# Designing an antibody against a YhbY family protein

The site on this YhbY family RNA-binding protein, from the DPANN group of archaea, poses a mixed chemical problem. Oily side chains on its N-terminal tail and strands lie close to positively charged arginines and lysines. A binder has to cover the oily parts without leaving those charges buried and unpaired.

The target sequence: MNLFAAKFQIGKQGVTDGVINSLNNAMKSHRQVRVSVLKSATRNREELKKIAENLKNKIKYKTSCRVIGYTIILIKTK

The starting antibody Fv: VH: QVQLQQSGAELAKPGASVNLSCKASGYTSTIIYVHWVKQRPGQGLEWIGYILLGFGVTSYNQQFKDKATLTADKSSSTAYMQLSRLTYEDSSVYYCARIEVPIDDEDEFEVVWGTGTTVTVSS VL: DVLMTQIPLSLPVSLGDQASISCRSSQNLLDSGGESPLEWYLQKPGQSPKLLIYKASNRYSGVPDRFSGSGSGTDFTLKISRVEAEDLGVYYCFQDLVQSQTFGSGTKLEIK

Folding the sequences together gives this model.
């Protein structure tokens, strides 16, 4: 049962090219990634949703995206 | 032991479709997979696929991709499987299994199987 | 597809015996973290399957410690140190690394 995801964090630098490259590399072998958004990045729910949409749009894999608490869940659709 | 409730037995004719349901209630702080498994009488288990509740993401066994369609209703926490163009070989018990994974503690996952739904395809 | 071969297909035992069930994968089941996402299930007569072992060797919650899983890559074993009547049924291995995910053919544990 492949239940477990690759885990990442986003801090005060936000969504960088480095974060996107790391997510793309992890998604070669992981169907699901989880991105924790730290207090240093934001605690605003609208900013959190924008971060999630930015990640979804910039990674090279097609995903379904949800935010649960302060964690962004990205799951490959293919 | 706790079991997921599945819809009742189905009797169908060849060529028809049936819709099976599986109530898979879970917590909002978790990721919930619902797997579907086929078992012909006296035979082993075959994995059909899964759906992630709330995400709409599905994964199918290639052998079932033209046979089974998995959907879900997040508001009622119910997963559905439609079986199409039924043949006698589709006569089986169909199980669902919920796998509930906490976001913050993946090792605290829970697995609960359904009661099974018998589908009989007969002329 | 990955073929999961179980040996034996039928395993007659007496209560109290040690039992050993083999599962072999046609492909190497090793994820990027060095884990094998291989599971063992028991289906007792007339019941739904139940999870026993995950990640080849981890016992699921509530599973007695007489059950143990071992192996990595292509060869996996489920052992029962002292068979009890409640352990009778069909055991399945399941690989969850390579799509399409696959069950083994099953091993029936039954009384001699």
């Amino acid at each position: 049962m492949n239940l477990f995801a690759a885990k990442f964090q986003i801090g005060k630098q936000g969504v960088t090219d480095g974060v996107i490259n790391s997510l793309n590399n992890a998604m070669k072998s992981h169907r699901q990634v989880r991105v924790s958004v730290l207090k240093s990045a934001t605690r605003n729910r609208e900013e959190l949703k924008k971060i999630a949409e930015n990640l979804k749009n910039k990674i090279k894999y097609k995903t379904s995206c949800r935010v649960i608490g302060y964690t962004i869940i990205l799951i490959k659709t293919k | 032991q706790v079991q997921l409730q599945q819809s009742g037995a189905e009797l169908a004719k060849p060529g028809a479709s049936v819709n099976l349901s599986c109530k898979a209630s879970g917590y909002t702080s978790t990721i919930i997979y619902v797997h579907w498994v086929k078992q012909r009488p006296g035979q082993g288990l075959e994995w059909i696929g899964y759906i992630l509740l709330g995400f709409g993401v599905t994964s199918y066994n290639q052998q079932f991709k033209d046979k089974a369609t998995l959907t879900a209703d997040k508001s009622s926490s119910t997963a559905y499987m439609q079986l199409s163009r039924l043949t006698y070989e589709d006569s089986s018990v169909y199980y669902c299994a919920r796998i509930e994974v906490p976001i913050d503690d993946e090792d605290e996952f829970e697995v609960v199987w359904g009661t099974g739904t018998t589908v009989t395809v007969s002329s | 597809d990955v073929l999961m071969t179980q040996i034996p297909l039928s395993l007659p035992v007496s209560l109290g015996d040690q039992a050993s069930i083999s599962c072999r994968s046609s492909q190497n089941l090793l994820d990027s973290g060095g884990e094998s996402p291989l599971e063992w299930y028991l289906q007792k007569p007339g019941q739904s399957p139940k999870l026993l072992i995950y990640k080849a060797s981890n016992r699921y919650s509530g599973v007695p410690d007489r059950f143990s899983g071992s192996g990595s890559g292509t060869d996996f074993t489920l052992k029962i140190s002292r068979v009890e009547a409640e352990d009778l049924g069909v055991y399945y291995c399941f690989q969850d690394l390579v799509q399409s995910q696959t069950f083994g053919s099953g091993t029936k544990l039954e009384i001699k």

Residues are numbered sequentially along each chain, with no antibody numbering scheme. Every structure and every effect on binding here comes from computation rather than experiment.

In the starting model, heavy-chain CDR-H1 and CDR-H2 lie against target Ile73 and Ile75, while CDR-H3 reaches target Arg34 and Lys7. Both chains hold the target's tail, Met1 to Phe4. Each variant is built on the reference, meaning the best design so far, and compared with it.

1. Predicted binding after heavy-chain I99V+F109P and light-chain D31N is stronger. In CDR-H3, the smaller Val99 still packs on target Met1 and Leu3, and Pro109 replaces phenylalanine against Leu3. In CDR-L1, Asn31 meets target His30, where aspartate had no steady partner. Heavy-chain Val101 gains a backbone hydrogen bond to target Arg34, though CDR-H2 loses some contacts. Smaller side chains may let the tail settle in, but the edits share the credit. This variant becomes the reference.

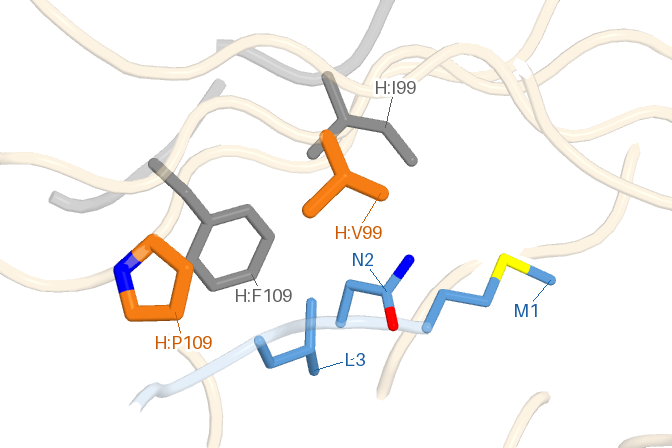
Heavy-chain I99V+F109P beside target Met1, Asn2 and Leu3, with old side chains in gray, new ones in orange and target residues in blue. Here and below, any dashes link polar atoms that lie close in one sampled model; the text goes by what most predictions agree on, which may be fewer bonds.

2. Introduce heavy-chain V101W and light-chain F94Y, and what you get is a steep decline in predicted binding. In the reference, Val101 lies against target Leu3 and Arg34, and Phe94 in CDR-L3 against Met1. The variant has no reliable pose, so its contacts are unknown. Both edits add bulk beside the tail, which may crowd it.

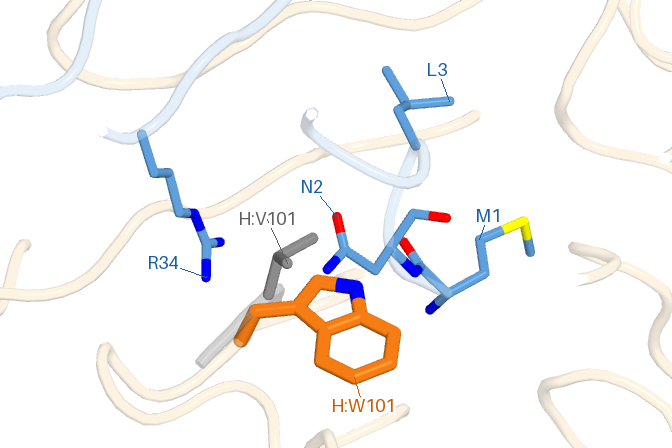
Heavy-chain V101W with target Met1, Asn2, Leu3 and Arg34.

3. If heavy-chain Y50V and light-chain Y54F+D96N go ahead, the reference is expected to be the better binder by far. Tyr50 in CDR-H2 touches target Asn2, and framework Tyr54 touches Leu3. Asp96 in CDR-L3 hydrogen-bonds to the backbone of target Met1 and Asn2 and forms a salt bridge with Arg31. The edits remove a ring, a hydroxyl and a charge, but the variant cannot be placed with confidence and the cause stays open.

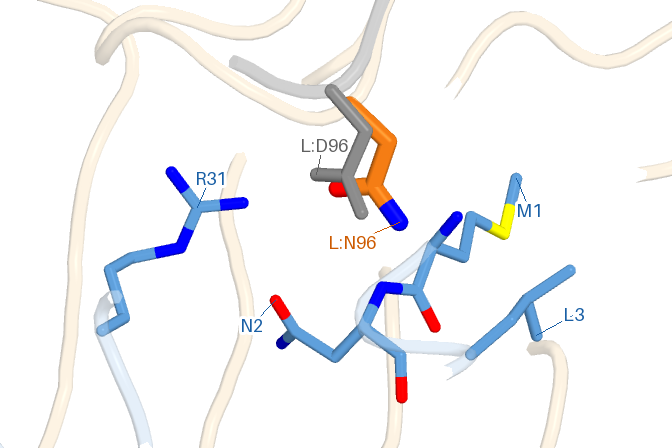
Light-chain D96N, laid onto the earlier design's pose, with target Met1, Asn2, Leu3 and Arg31.

4. If you make heavy-chain D105E and light-chain P37I, modelled binding goes down sharply. Asp105 in CDR-H3 pairs with target Lys7, and Pro37 in CDR-L1 rests on Phe4. Glutamate keeps the charge, while isoleucine gives up proline's backbone constraint. An altered CDR-L1 shape is one possible explanation, though no dependable pose supports it.

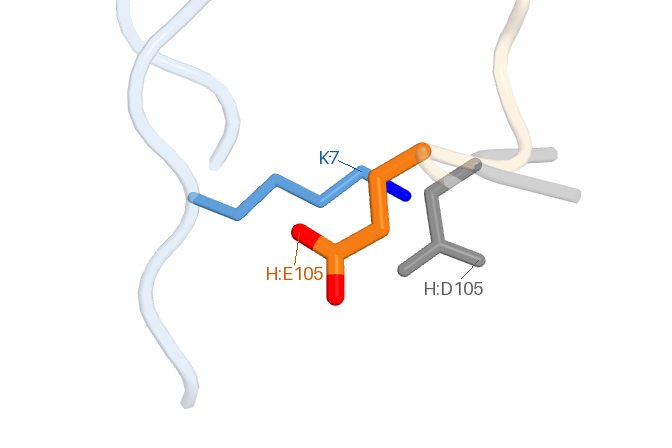
Heavy-chain D105E with target Lys7.

5. Between the reference and the variant with heavy-chain S29L+V101I and light-chain P37V, the better predicted binder is the reference. Ser29 in CDR-H1 grazes target Ile68, whereas Leu29 finds no steady contact. Ile101 keeps valine's contacts and adds target Phe4, which Val37 also touches. However, light-chain Ser32, Tyr54 and Leu97 lose their holds on target His30, Leu3 and Arg31, respectively. Replacing the proline may have unsettled the light-chain loops.

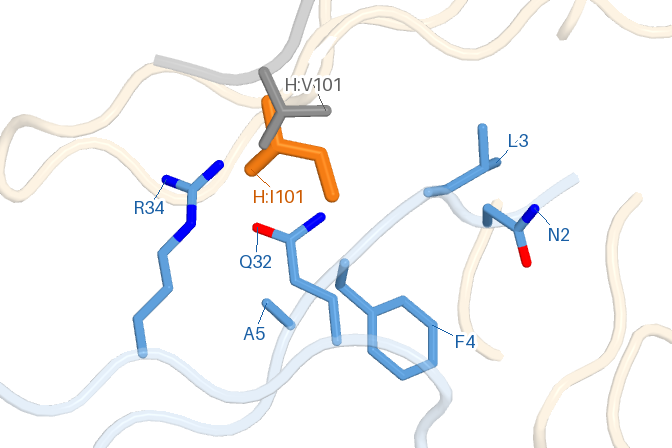
Heavy-chain V101I with target Asn2, Leu3, Phe4, Ala5, Gln32 and Arg34.

6. Computed binding after heavy-chain D105W and light-chain E35M is weaker. Asp105 gives up its salt bridge to target Lys7, and Glu35 in CDR-L1 only brushes Phe4 to begin with. The variant's position is uncertain. Tryptophan may be too bulky here, or losing both acids may matter against a basic surface.

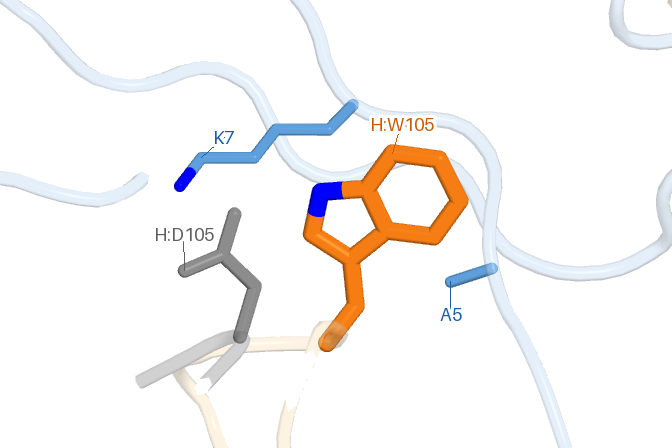
Heavy-chain D105W with target Ala5 and Lys7.

7. Introduce light-chain L97R and you get essentially no shift in predicted binding. Leu97 in CDR-L3 packs on target Ser29 and makes a backbone hydrogen bond to Arg31, while Arg97 merely skims Arg31. Those contacts seem to contribute little. The reference keeps its leucine.

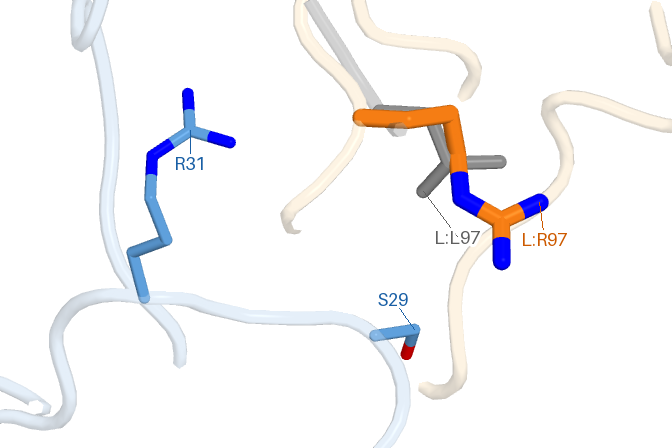
Light-chain L97R with target Ser29 and Arg31.

8. If light-chain N31H+D96V goes ahead, the reference is expected to be roughly matched. His31 adds a hydrogen bond to target His30 and packing on Phe4. Val96 trades aspartate's hydrogen bonds and salt bridge for oily contact with target Met1 and Leu3. Heavy-chain contacts also shift, and gains may offset losses. The charge at 96 therefore looks dispensable in this pairing, but neither edit is kept.

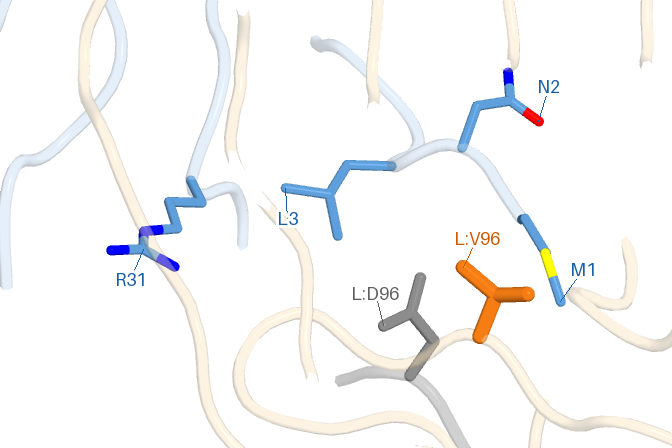
Light-chain D96V with target Met1, Asn2, Leu3 and Arg31.

9. If you make heavy-chain V101D alone, predicted binding goes down, and no trustworthy pose emerges. An acid near target Arg34 might look attractive, but Val101 also packs on Leu3. Aspartate would probably pay to shed its water beside that leucine, suggesting that this position needs a nonpolar side chain.

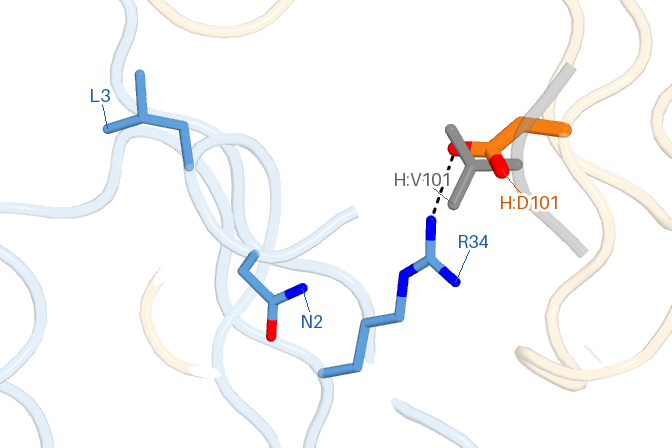
Heavy-chain V101D with target Asn2, Leu3 and Arg34.

10. Between the reference and the variant with heavy-chain D105M and light-chain V98Y, the better modelled binder is the variant. Met105 exchanges the salt bridge for packing on target Ala5, Lys7 and Arg34. Lysine and arginine have hydrocarbon stems that a slim, flexible methionine can lie along. In CDR-L3, Tyr98 makes a backbone hydrogen bond to target Arg31, where valine had no lasting contact. Either edit could be responsible, and both enter the reference.

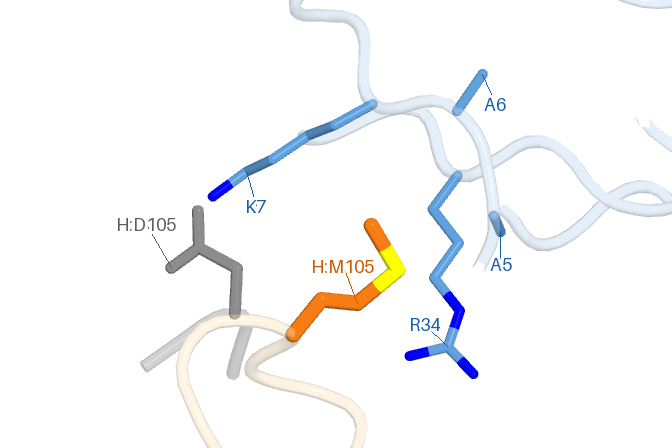
Heavy-chain D105M with target Ala5, Ala6, Lys7 and Arg34.

11. Predicted binding after heavy-chain T30N+Y50W+V99I is much weaker, with no credible pose. Thr30 in CDR-H1 hardly reaches target Ile68, but Tyr50 packs on Asn2 and Arg31, and Val99 on Leu3. The starting design accommodated Ile99, and both variants that replace Tyr50 fare badly. That points toward the tyrosine without proving it.

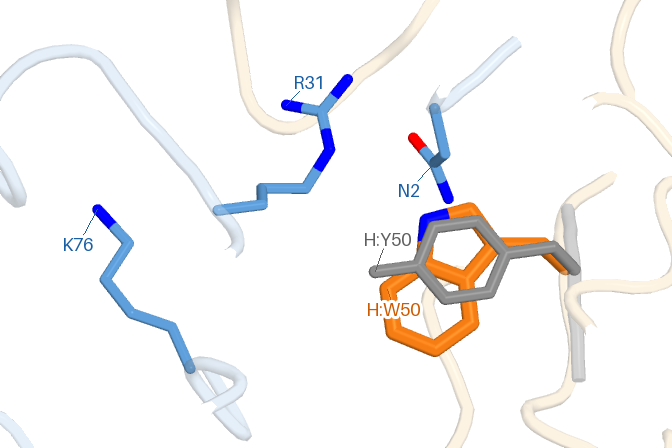
Heavy-chain Y50W, laid onto the earlier design's pose, with target Asn2, Arg31 and Lys76.

12. Introduce heavy-chain F55G and you get an improvement in computed binding. Phe55 in CDR-H2 packs on target Ser64 and Arg66, whereas glycine scarcely touches Arg66. Its neighbours gain instead: heavy-chain Ile31 now packs on target Arg66 and Ile75, and the heavy-chain Leu53 backbone hydrogen-bonds to Arg66. The ring may have been holding these loops off the strands. This single edit joins the reference.

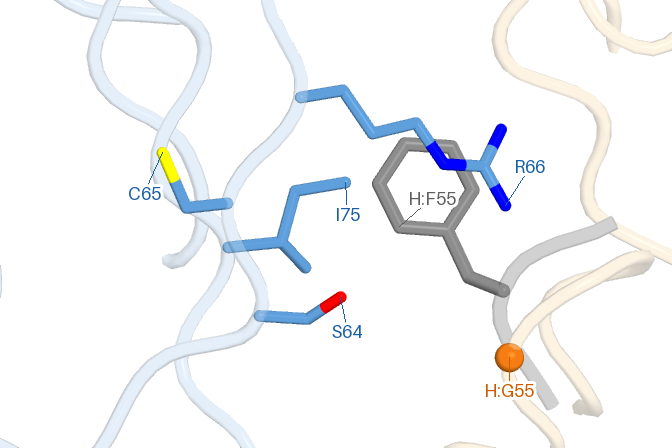
Heavy-chain F55G with target Ser64, Cys65, Arg66 and Ile75.

13. If heavy-chain D104S and light-chain Q99S go ahead, the reference is expected to remain the better binder. Asp104 in CDR-H3 lightly touches target Lys7 and Arg34, and serine keeps only the touch on Arg34. Gln99 in CDR-L3 and its replacement both just graze target Arg31. These faint contacts do not explain the decline, though lost long-range attraction might.

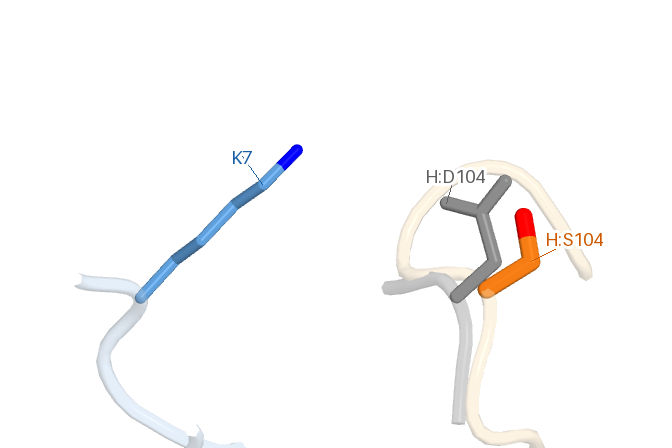
Heavy-chain D104S with target Lys7.

14. If you make heavy-chain I103V+M105D, predicted binding stays about where it was. Val103 still covers target Ile68 and Thr71 but lacks Ile103's backbone hydrogen bond to Arg34. Asp105 restores the salt bridge to Lys7 at the cost of methionine's wider packing. The two options at 105 may be comparable, which hints that light-chain Tyr98 mattered in variant 10. The reference is unchanged.

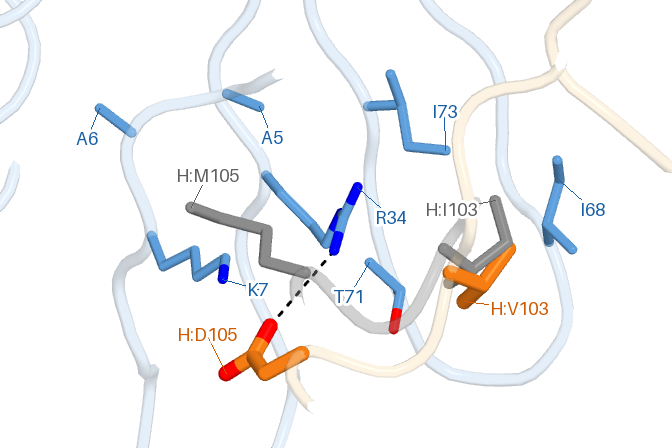
Heavy-chain I103V+M105D with target Ala5, Ala6, Lys7, Arg34, Ile68, Thr71 and Ile73.

15. Between the reference and the heavy-chain G56D+V101I variant, the better predicted binder is the variant. Gly56 in CDR-H2 has no steady contact, but Asp56 hydrogen-bonds to target Ser64 and forms a salt bridge with Arg66, as heavy-chain Leu53 loses its bond to that arginine. Ile101 keeps the backbone bond to target Arg34 and adds packing on Leu3 and Arg34, which valine lacks in this reference. Ile101 also appeared in the weaker variant 5, so its own contribution is unresolved. Both edits are kept.

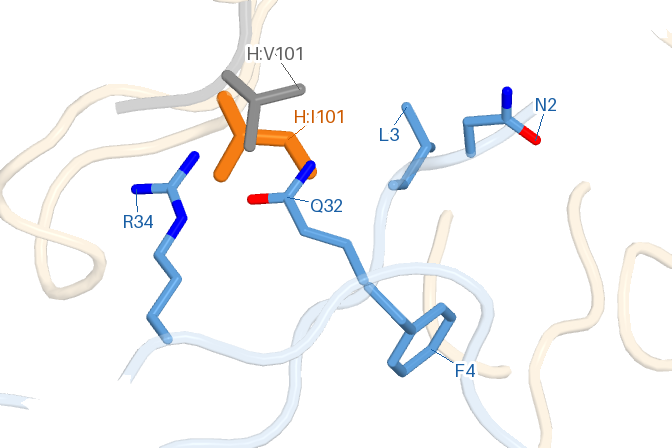
Heavy-chain V101I with target Asn2, Leu3, Phe4, Gln32 and Arg34.

That last variant is the best overall, with a confidently modelled interface and far stronger predicted binding than the start. It carries heavy-chain F55G+G56D+I99V+V101I+D105M+F109P and light-chain D31N+V98Y.

The final sequence: VH: QVQLQQSGAELAKPGASVNLSCKASGYTSTIIYVHWVKQRPGQGLEWIGYILLGGDVTSYNQQFKDKATLTADKSSSTAYMQLSRLTYEDSSVYYCARVEIPIDMEDEPEVVWGTGTTVTVSS VL: DVLMTQIPLSLPVSLGDQASISCRSSQNLLNSGGESPLEWYLQKPGQSPKLLIYKASNRYSGVPDRFSGSGSGTDFTLKISRVEAEDLGVYYCFQDLYQSQTFGSGTKLEIK

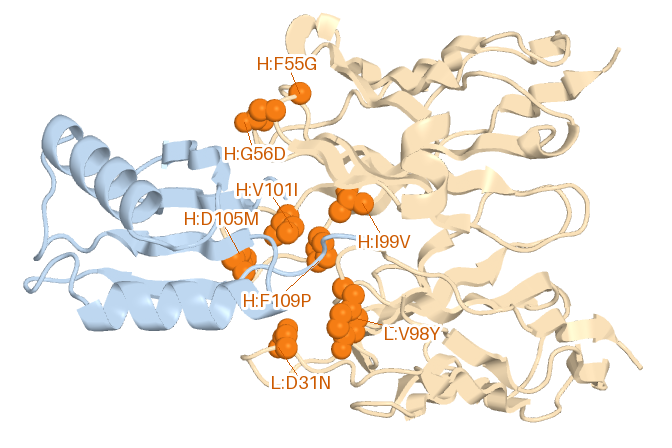
The final complex, with the target in pale blue, the binder in pale orange and side chains that differ from the start as orange spheres.

So what does this target want? The predictions favor a close, largely nonpolar cradle for its tail, built from heavy-chain Val99, Ile101 and Pro109 and light-chain Pro37 and Phe94. Light-chain Glu39 and Asp96 bond to the tail's backbone, and heavy-chain Tyr50 covers target Asn2 and Arg31.

On the strands, they favor aliphatic heavy-chain residues at 31, 52, 57 and 103 over the target's isoleucines, with the CDR-H3 backbone bonding to target Arg34. Near target Arg66, glycine at heavy-chain 55 and aspartate at 56 fare well. Near target Lys7, either methionine or aspartate appears to suit heavy-chain 105.

The clearest thing to avoid is an acid at heavy-chain 101, along with the phenylalanine ring at 55. Tryptophan at heavy-chain 101 or 105, and replacing heavy-chain Tyr50 or light-chain Pro37, also look unfavorable, though each was tried only alongside other edits.